# Shaping a nanobody against a Bacteroidota transporter

The target is a transporter from Bacteroidota, or possibly one domain of it: MVSNDPLHGKTLEMILTQLVDHYGWPELGNRIRINCFISNPSIKSSLTFLRKTPWARQKVETLYVRMLKNRG

The starting binder is a 113-residue nanobody: DVQLQASGGGSVQAGGSLRLSCVASQNNFLEPVMGWYRQVPGSQRERVALIGGTGTIYAGSVEGRFTISRDNAKNSIYLQMNNLKPEDSAVYYCRAFYNNGYWGQGTQVTVSS

Backbone model:
């Protein structure tokens, strides 16, 4: 059965990386106002925060799904 | 300040293989995700492959032909390119995702039909 879940098979690491690739850290920080995206951002520090912070992770996943819809 | 040096490009006939290398000069190579991108003249850079701590992502046009790999002991990532096609001709760049990202100097790949 083919999955329609846009997050299927994707790790948080790769979701975040694709968002950073698409928006850049400054724009990502404007869209999701958390300090790890604004002050000396990195994938490593952001993953550490997101893994401990479910509300922030959900915002990241939601933005990713929106990004996929807008890109086709 | 991070410097990334891509190498291993060259000219090859269609169907051939090349292996690209990217060596990081600084501590920022400990970033969990790195990648290969390519650019043809007149186009934007396009993502070819990403490698993280737990997985890889490939562009659809290269899946099954290209393999990204990583050797943390050598501060390096690699791109094995098999069954090369003329449309793979481009300048290839490696990238780290610290801050706004760092790009290596590119290496030219030219595939003749």
């Amino acid at each position: 059965m083919v999955s329609n879940d846009p997050l299927h098979g994707k790790t948080l690491e790769m979701i975040l990386t694709q968002l950073v690739d698409h928006y850049g850290w400054p724009e990502l920080g404007n869209r999701i106002r958390i300090n790890c995206f604004i002050s000396n951002p990195s994938i490593k520090s952001s993953l550490t925060f997101l893994r401990k912070t479910p509300w922030a992770r959900q915002k990241v996943e939601t933005l990713y799904v929106r990004m996929l819809k807008n890109r086709g | 300040d991070v410097q990334l040096q891509a190498s291993g490009g060259g000219s090859v006939q269609a169907g051939g293989s090349l292996r690209l290398s990217c060596v990081a000069s600084q501590n920022n190579f400990l970033e969990p995700v790195m990648g290969w991108y390519r650019q043809v003249p007149g186009s934007q850079r396009e993502r070819v492959a990403l490698i993280g701590g737990t997985g890889t992502i490939y562009a659809g046009s290269v899946e099954g032909r290209f393999t990204i790999s990583r050797d943390n002991a050598k501060n390096s990532i690699y791109l094995q390119m098999n069954n090369l096609k003329p449309e793979d001709s481009a300048v290839y760049y490696c990238r780290a995702f610290y801050n706004n990202g760092y790009w290596g100097q590119g290496t030219q790949v030219t595939v003749s039909s």

The site is mostly helical. Target Asp21 forms salt bridges with binder Arg47 and Arg95 and a hydrogen bond with binder Tyr37. Among the binder's loops, CDR1 meets target Glu13, Thr17 and Ile43, CDR2 meets target Glu13, Met14 and Gln18, and CDR3 reaches target Val20, Trp25 and Pro41.

All structures and binding changes here are computational predictions, not observations. Numbering is sequential along each chain, following no antibody scheme. Each round makes replacements in the running best binder and is compared with it.

## Round 1

Gly53→Ser and Gly55→Phe alter CDR2. Gly53 hydrogen-bonds through its backbone to target Glu13, while Gly55 only grazes target Met14. Here the pair raises predicted binding and is carried forward.

Ser53 adds a side-chain hydrogen bond to target Glu13, and Phe55 lies against target Glu13, Met14 and Thr17. Between them, binder Thr54 gains bonds to target Thr11 and Glu13. Added polar contacts and buried surface may both help, though neither replacement is tested alone.

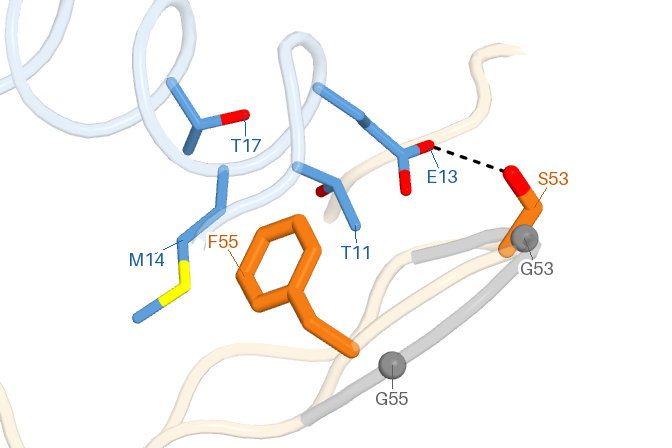
Gly53→Ser and Gly55→Phe, with old side chains gray and new ones orange, beside target Thr11, Glu13, Met14 and Thr17 in blue. Each close-up shows one of several predicted models, with close polar atoms joined by dashes; the discussion ignores those that don't recur across predictions.

## Round 2

Binder Tyr98 rests on target Ser42, and binder Asn99 makes backbone hydrogen bonds to target Trp25 and Pro41. The binder is modified through Tyr98→Met and Asn99→Leu, and its predicted affinity falls sharply.

The variant cannot be placed reliably, so no contacts explain the loss.

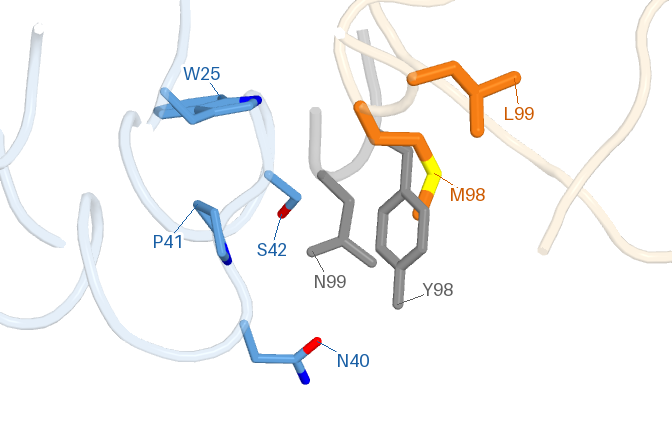
Tyr98→Met and Asn99→Leu near target Trp25, Pro41 and Ser42.

## Round 3

Binder Phe55 covers target Glu13, Met14 and Thr17, Ile57 meets target Met14 and Gln18, and Tyr98 meets target Ser42. If we introduce Phe55→Gly, Ile57→Gln and Tyr98→Lys, we see looser predicted binding.

Gln57 hydrogen-bonds to target Gln18, but Gly55 and Lys98 make little contact, and binder Thr54 loses the contacts it gained in round 1. This suggests that the ring at 55 both covers the helix and supports its neighbour.

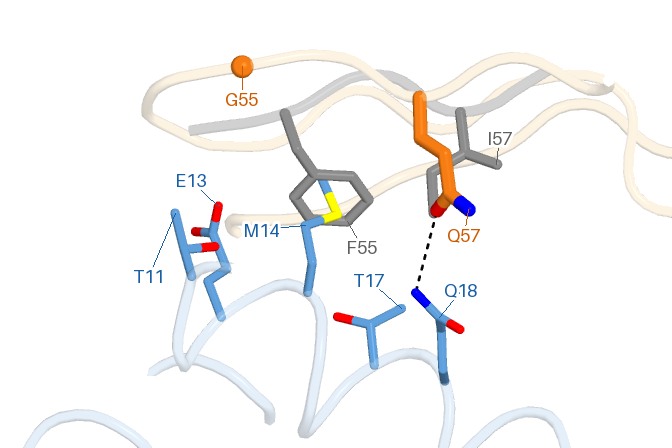
Phe55→Gly and Ile57→Gln near target Glu13, Met14, Thr17 and Gln18.

## Round 4

Binder Val33 sits against target Glu13 and Thr17, Ser53 bonds to that glutamate, and Asn100 skims target Trp25 and Pro26. All told, the Val33→Arg, Ser53→Ala and Asn100→Gly variant is predicted to bind far more weakly.

Its placement is uncertain. Arginine may crowd the valine's space, and alanine lacks serine's bonding hydroxyl.

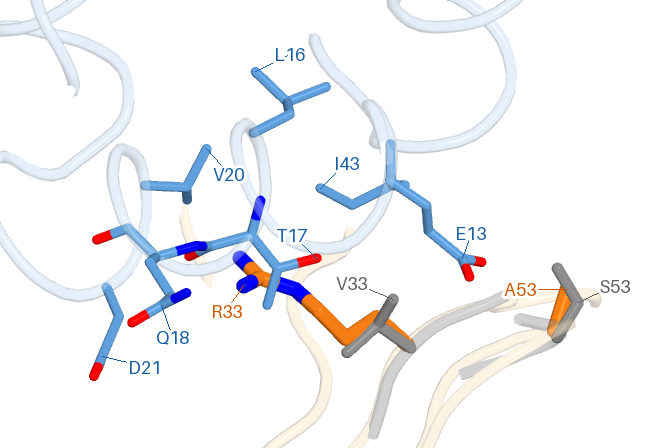
Val33→Arg and Ser53→Ala, laid onto the running best's pose, near target Glu13, Thr17 and Ile43.

## Round 5

Binder Leu50 brushes target Thr17, while Ile57 lies against target Met14 and Gln18. The Leu50→Pro and Ile57→Leu variant shows poorer predicted binding.

Both positions keep their partners, but binder Phe97 loses contact with target Asp21. Proline may distort the strand leading into CDR2, though the contacts explain little.

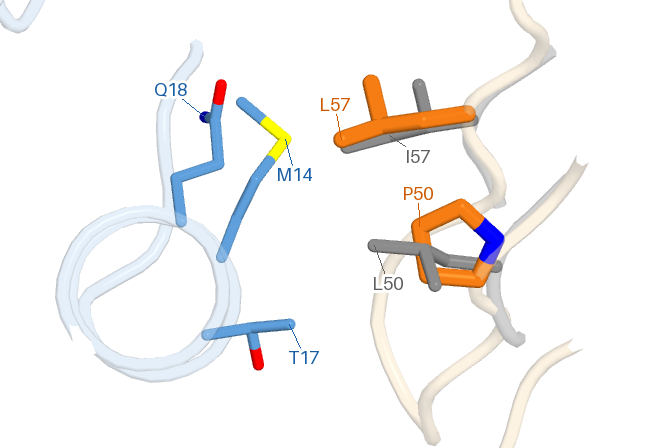
Leu50→Pro and Ile57→Leu near target Met14, Thr17 and Gln18.

## Round 6

Binder Thr54 bonds to target Thr11 and Glu13, Phe55 covers target Glu13, Met14 and Thr17, and Phe97 contacts target Thr17, Val20, Asp21 and Ile43. Here Thr54→Glu, Phe55→Gln and Phe97→His keep predicted binding about steady, and the round 1 design remains the running best.

Gln55 hydrogen-bonds to target Gly9 and Thr11, and His97 to target Asp21 and Ile43. However, Glu54 hardly engages, and binder Arg95 loses its salt bridge. The gains appear to offset the losses.

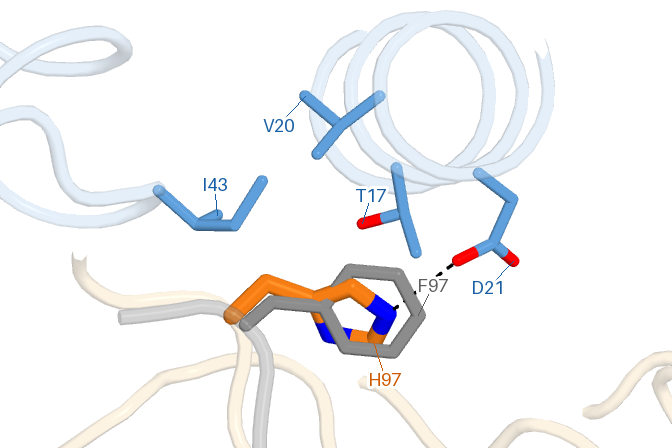
Phe97→His near target Thr17, Val20, Asp21 and Ile43.

## Round 7

Binder Arg95 pairs with target Asp21, Tyr98 touches target Ser42, and Asn99 bonds to target Trp25 and Pro41. Through Arg95→Ala, Tyr98→Phe and Asn99→His, CDR3 is modified, and computed affinity falls steeply.

No dependable pose emerges. Alanine cannot form the salt bridge, which is one plausible cause.

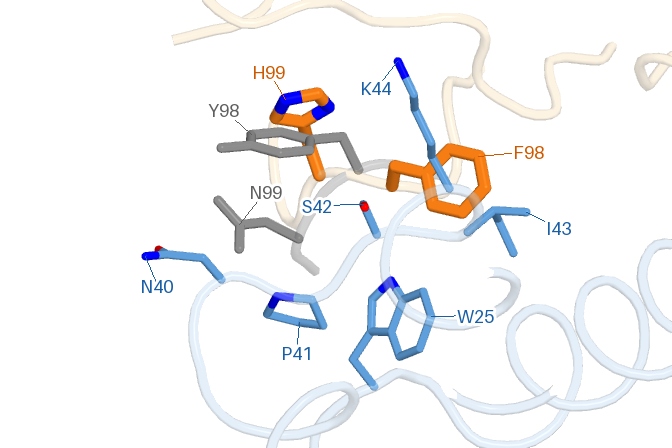
Tyr98→Phe and Asn99→His, laid onto the running best's pose, near target Trp25, Pro41 and Ser42.

## Round 8

Binder Pro32 rests on target Ile43, and Phe55 on target Glu13, Met14 and Thr17. If we introduce Pro32→Leu and Phe55→Tyr, we see looser modelled binding.

The new contacts are uncertain. Losing proline may relax CDR1, or tyrosine's hydroxyl may be awkward to bury.

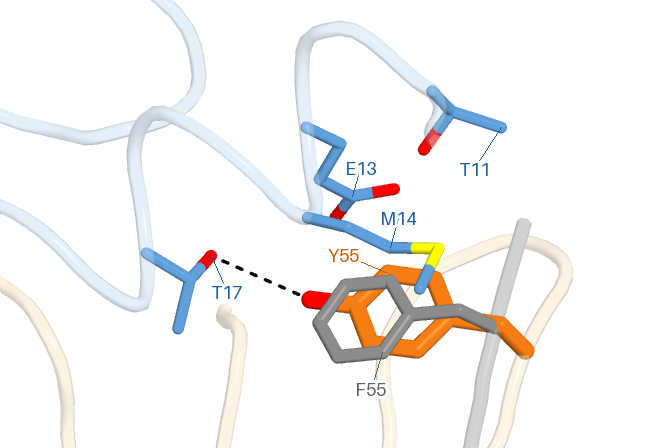
Phe55→Tyr near target Thr11, Glu13, Met14 and Thr17.

## Round 9

Binder Pro32 contacts target Ile43, Leu50 grazes target Thr17, and Asn99 bonds to target Trp25 and Pro41. All told, the Pro32→Trp, Leu50→Asp and Asn99→Tyr variant is expected to bind much more weakly.

The complex is poorly defined. The two bulky rings, or a new negative charge near an acidic helix, could be responsible.

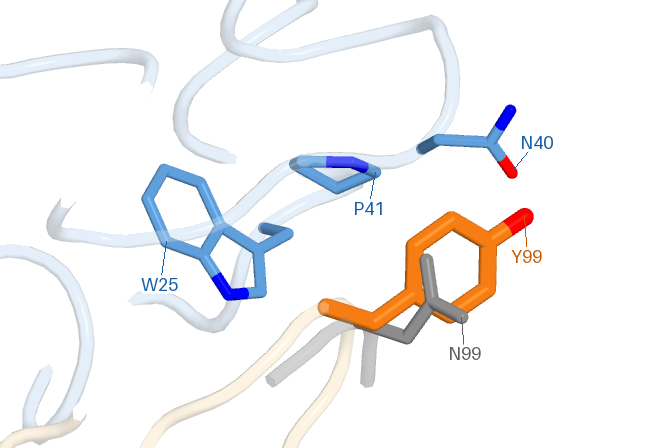
Asn99→Tyr, laid onto the running best's pose, near target Trp25, Asn40 and Pro41.

## Round 10

Binder Ser53 bonds to target Glu13, Phe55 covers the adjoining helix surface, and Asn99 holds target Trp25 and Pro41. The Ser53→Phe, Phe55→Leu and Asn99→Thr variant shows far poorer predicted binding.

No trustworthy pose is found. Phenylalanine at 53 removes a hydrogen-bond donor and may be too large there.

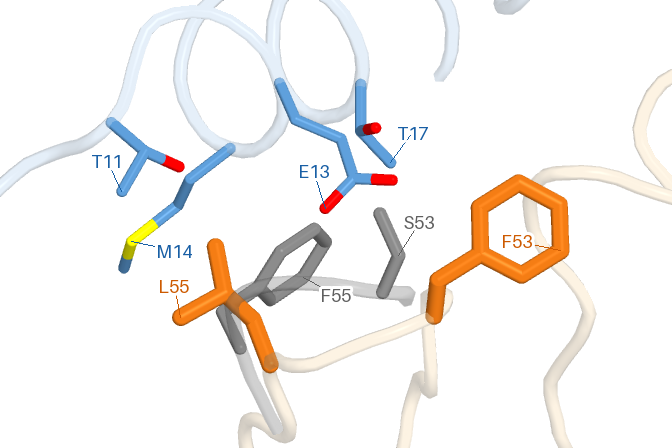
Ser53→Phe and Phe55→Leu, laid onto the running best's pose, near target Glu13, Met14 and Thr17.

## Round 11

Binder Ile57 meets target Met14 and Gln18, Phe97 lies among target Thr17, Val20, Asp21 and Ile43, and Asn100 skims target Trp25 and Pro26. Here Ile57→Trp, Phe97→Leu and Asn100→Pro greatly lower predicted binding.

The binder's position is unresolved. Reshaping two packing side chains while constraining the CDR3 backbone may spoil the fit.

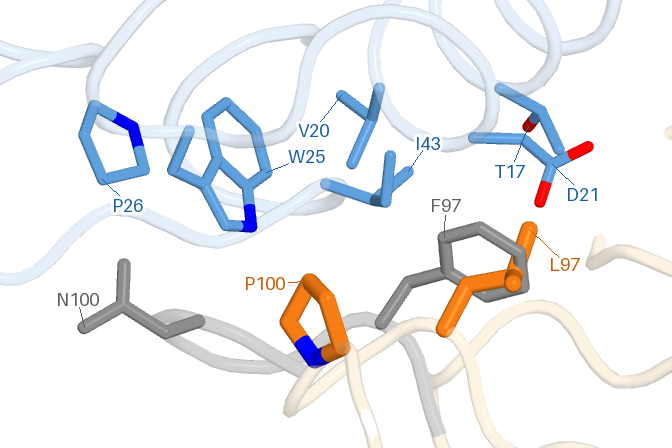
Phe97→Leu and Asn100→Pro near target Val20, Asp21, Trp25 and Ile43.

## Round 12

Binder Val33 touches target Glu13 and Thr17, Phe97 covers the patch around target Val20, and Asn99 bonds to target Trp25 and Pro41. The binder is modified through Val33→Gly, Phe97→His and Asn99→Phe, and its predicted affinity falls.

Gly33 scarcely reaches target Thr17, and Phe99 finds no lasting partner. His97 keeps target Val20 and Asp21 and gains a backbone bond to Trp25, but leaves Thr17 and Ile43. Binder Thr54 also releases target Thr11. Thinner packing probably contributes to the loss.

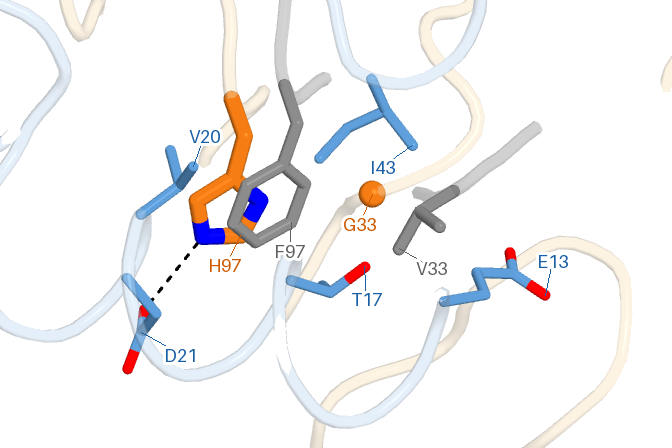
Val33→Gly and Phe97→His near target Glu13, Thr17, Val20 and Asp21.

## Round 13

Binder Gly52 brushes target Glu13, and the Asn99 backbone bonds to target Trp25 and Pro41. All told, the Gly52→Ser and Asn99→Pro variant is predicted to bind far more weakly.

It has no reliable pose. Both replacements restrict backbone geometry, and proline removes an amide hydrogen, so either loop could be disturbed.

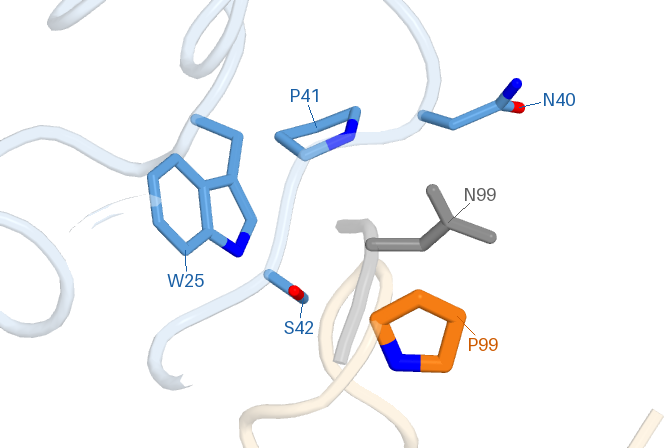
Asn99→Pro near target Trp25, Pro41 and Ser42.

## Round 14

Binder Leu30 has no stable target contact, Val33 touches target Glu13 and Thr17, and Asn100 skims target Trp25 and Pro26. The Leu30→Ser, Val33→Pro and Asn100→Arg variant shows much better predicted binding and becomes the running best.

Pro33 keeps valine's partners and adds target Ile43, while Ser30 and Arg100 make no lasting contact. The compact ring may fill the space and stiffen CDR1, but its effect is not isolated. Binder Ser53 loses its side-chain bond to target Glu13, and Asn99 its bond to target Trp25, so contacts explain the gain only partly.

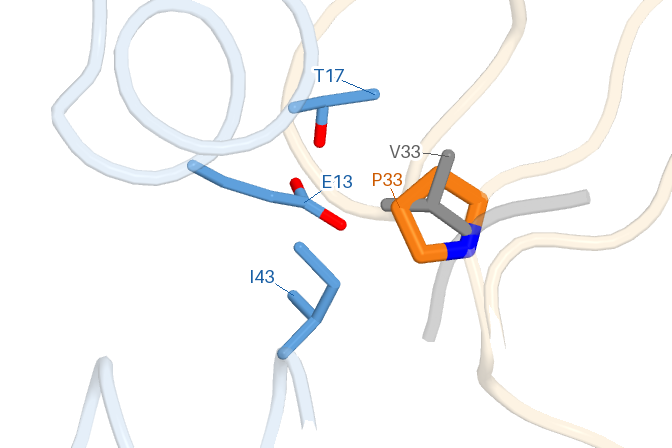
Val33→Pro near target Glu13, Thr17 and Ile43.

## Round 15

Binder Thr54 bonds to target Thr11 and Glu13, Asn99 now only grazes target Trp25 and Pro41, and Arg100 has no regular partner. Here Thr54→Asp, Asn99→Arg and Arg100→Gly raise predicted binding, and all are carried forward.

Asp54 keeps the hydrogen bond to target Thr11 and the backbone bond to target Glu13, despite the like charges. Arg99 restores the backbone bond to target Trp25, and binder Ser53 regains its side-chain bond. These recovered bonds may outweigh the repulsion.

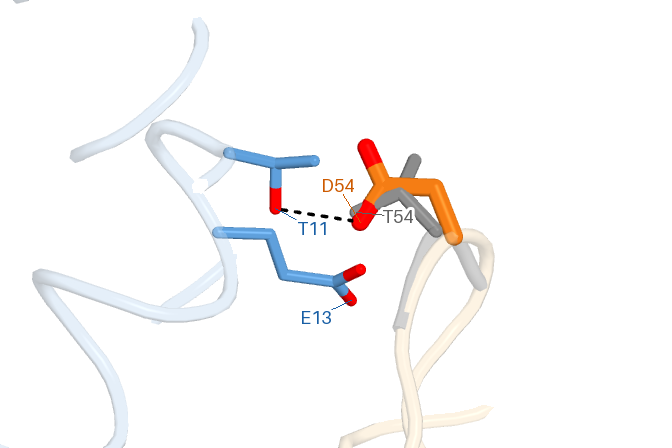
Thr54→Asp near target Thr11 and Glu13.

## Round 16

Binder Pro33 nestles against target Glu13, Thr17 and Ile43, Ser53 bonds to target Glu13, and Ile57 meets target Met14 and Gln18. The binder is modified through Pro33→Phe, Ser53→Tyr and Ile57→Gln, and computed affinity falls sharply.

The pose is uncertain, but aromatic rings plausibly overfill two positions held by small residues.

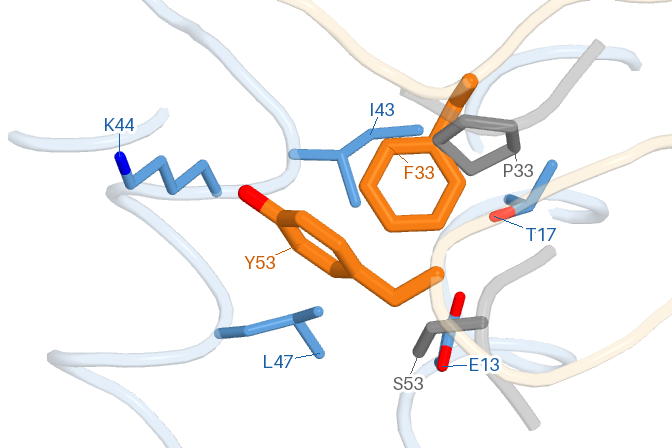
Pro33→Phe and Ser53→Tyr near target Glu13, Thr17 and Ile43.

## Round 17

Binder Ser30 and Thr56 lack persistent target contacts, whereas Ile57 rests on target Met14 and Gln18. If we introduce Ser30→Arg, Thr56→Ile and Ile57→Glu, we see much looser predicted binding.

The variant cannot be placed with confidence. Putting a carboxylate against methionine, on an already acidic helix, is a possible cause.

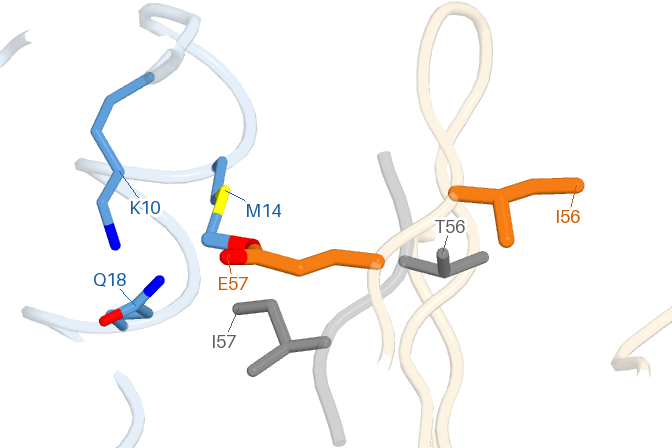
Thr56→Ile and Ile57→Glu near target Lys10, Met14 and Gln18.

## What this target wants

The best design overall comes from round 15: DVQLQASGGGSVQAGGSLRLSCVASQNNFSEPPMGWYRQVPGSQRERVALIGSDFTIYAGSVEGRFTISRDNAKNSIYLQMNNLKPEDSAVYYCRAFYRGGYWGQGTQVTVSS

It carries Leu30→Ser, Val33→Pro, Gly53→Ser, Thr54→Asp, Gly55→Phe, Asn99→Arg and Asn100→Gly. Its interface is modelled with confidence, and its predicted binding is far better than the starting design's.

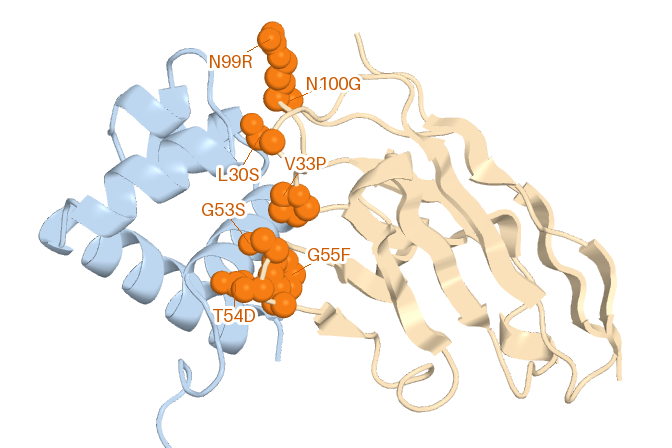
The final complex, with the target pale blue, the binder pale orange and side chains that differ from the start as orange spheres.

The predictions favor polar partners for the target's acidic residues, with nonpolar packing between them. Binder Tyr37, Arg47 and Arg95 supply a hydroxyl and positive charges to target Asp21. A small donor, binder Ser53, serves target Glu13, while a short polar side chain at binder position 54, Asp or Thr, engages target Thr11.

For packing, they favor a compact residue at binder position 33, Phe55 and Ile57 over target Met14, and Phe97 against target Thr17 and Val20. A polar combination including Gln55 and His97 only breaks even. Binder position 99 bonds to target Trp25 through its backbone, and every variant with something other than Asn or Arg there fares worse.

The predictions discourage bulky residues at binder positions 33 and 53, and the replacement of Pro32, Leu50, Ile57 or Arg95. Because every round combines replacements, these preferences are inferences from groups of changes.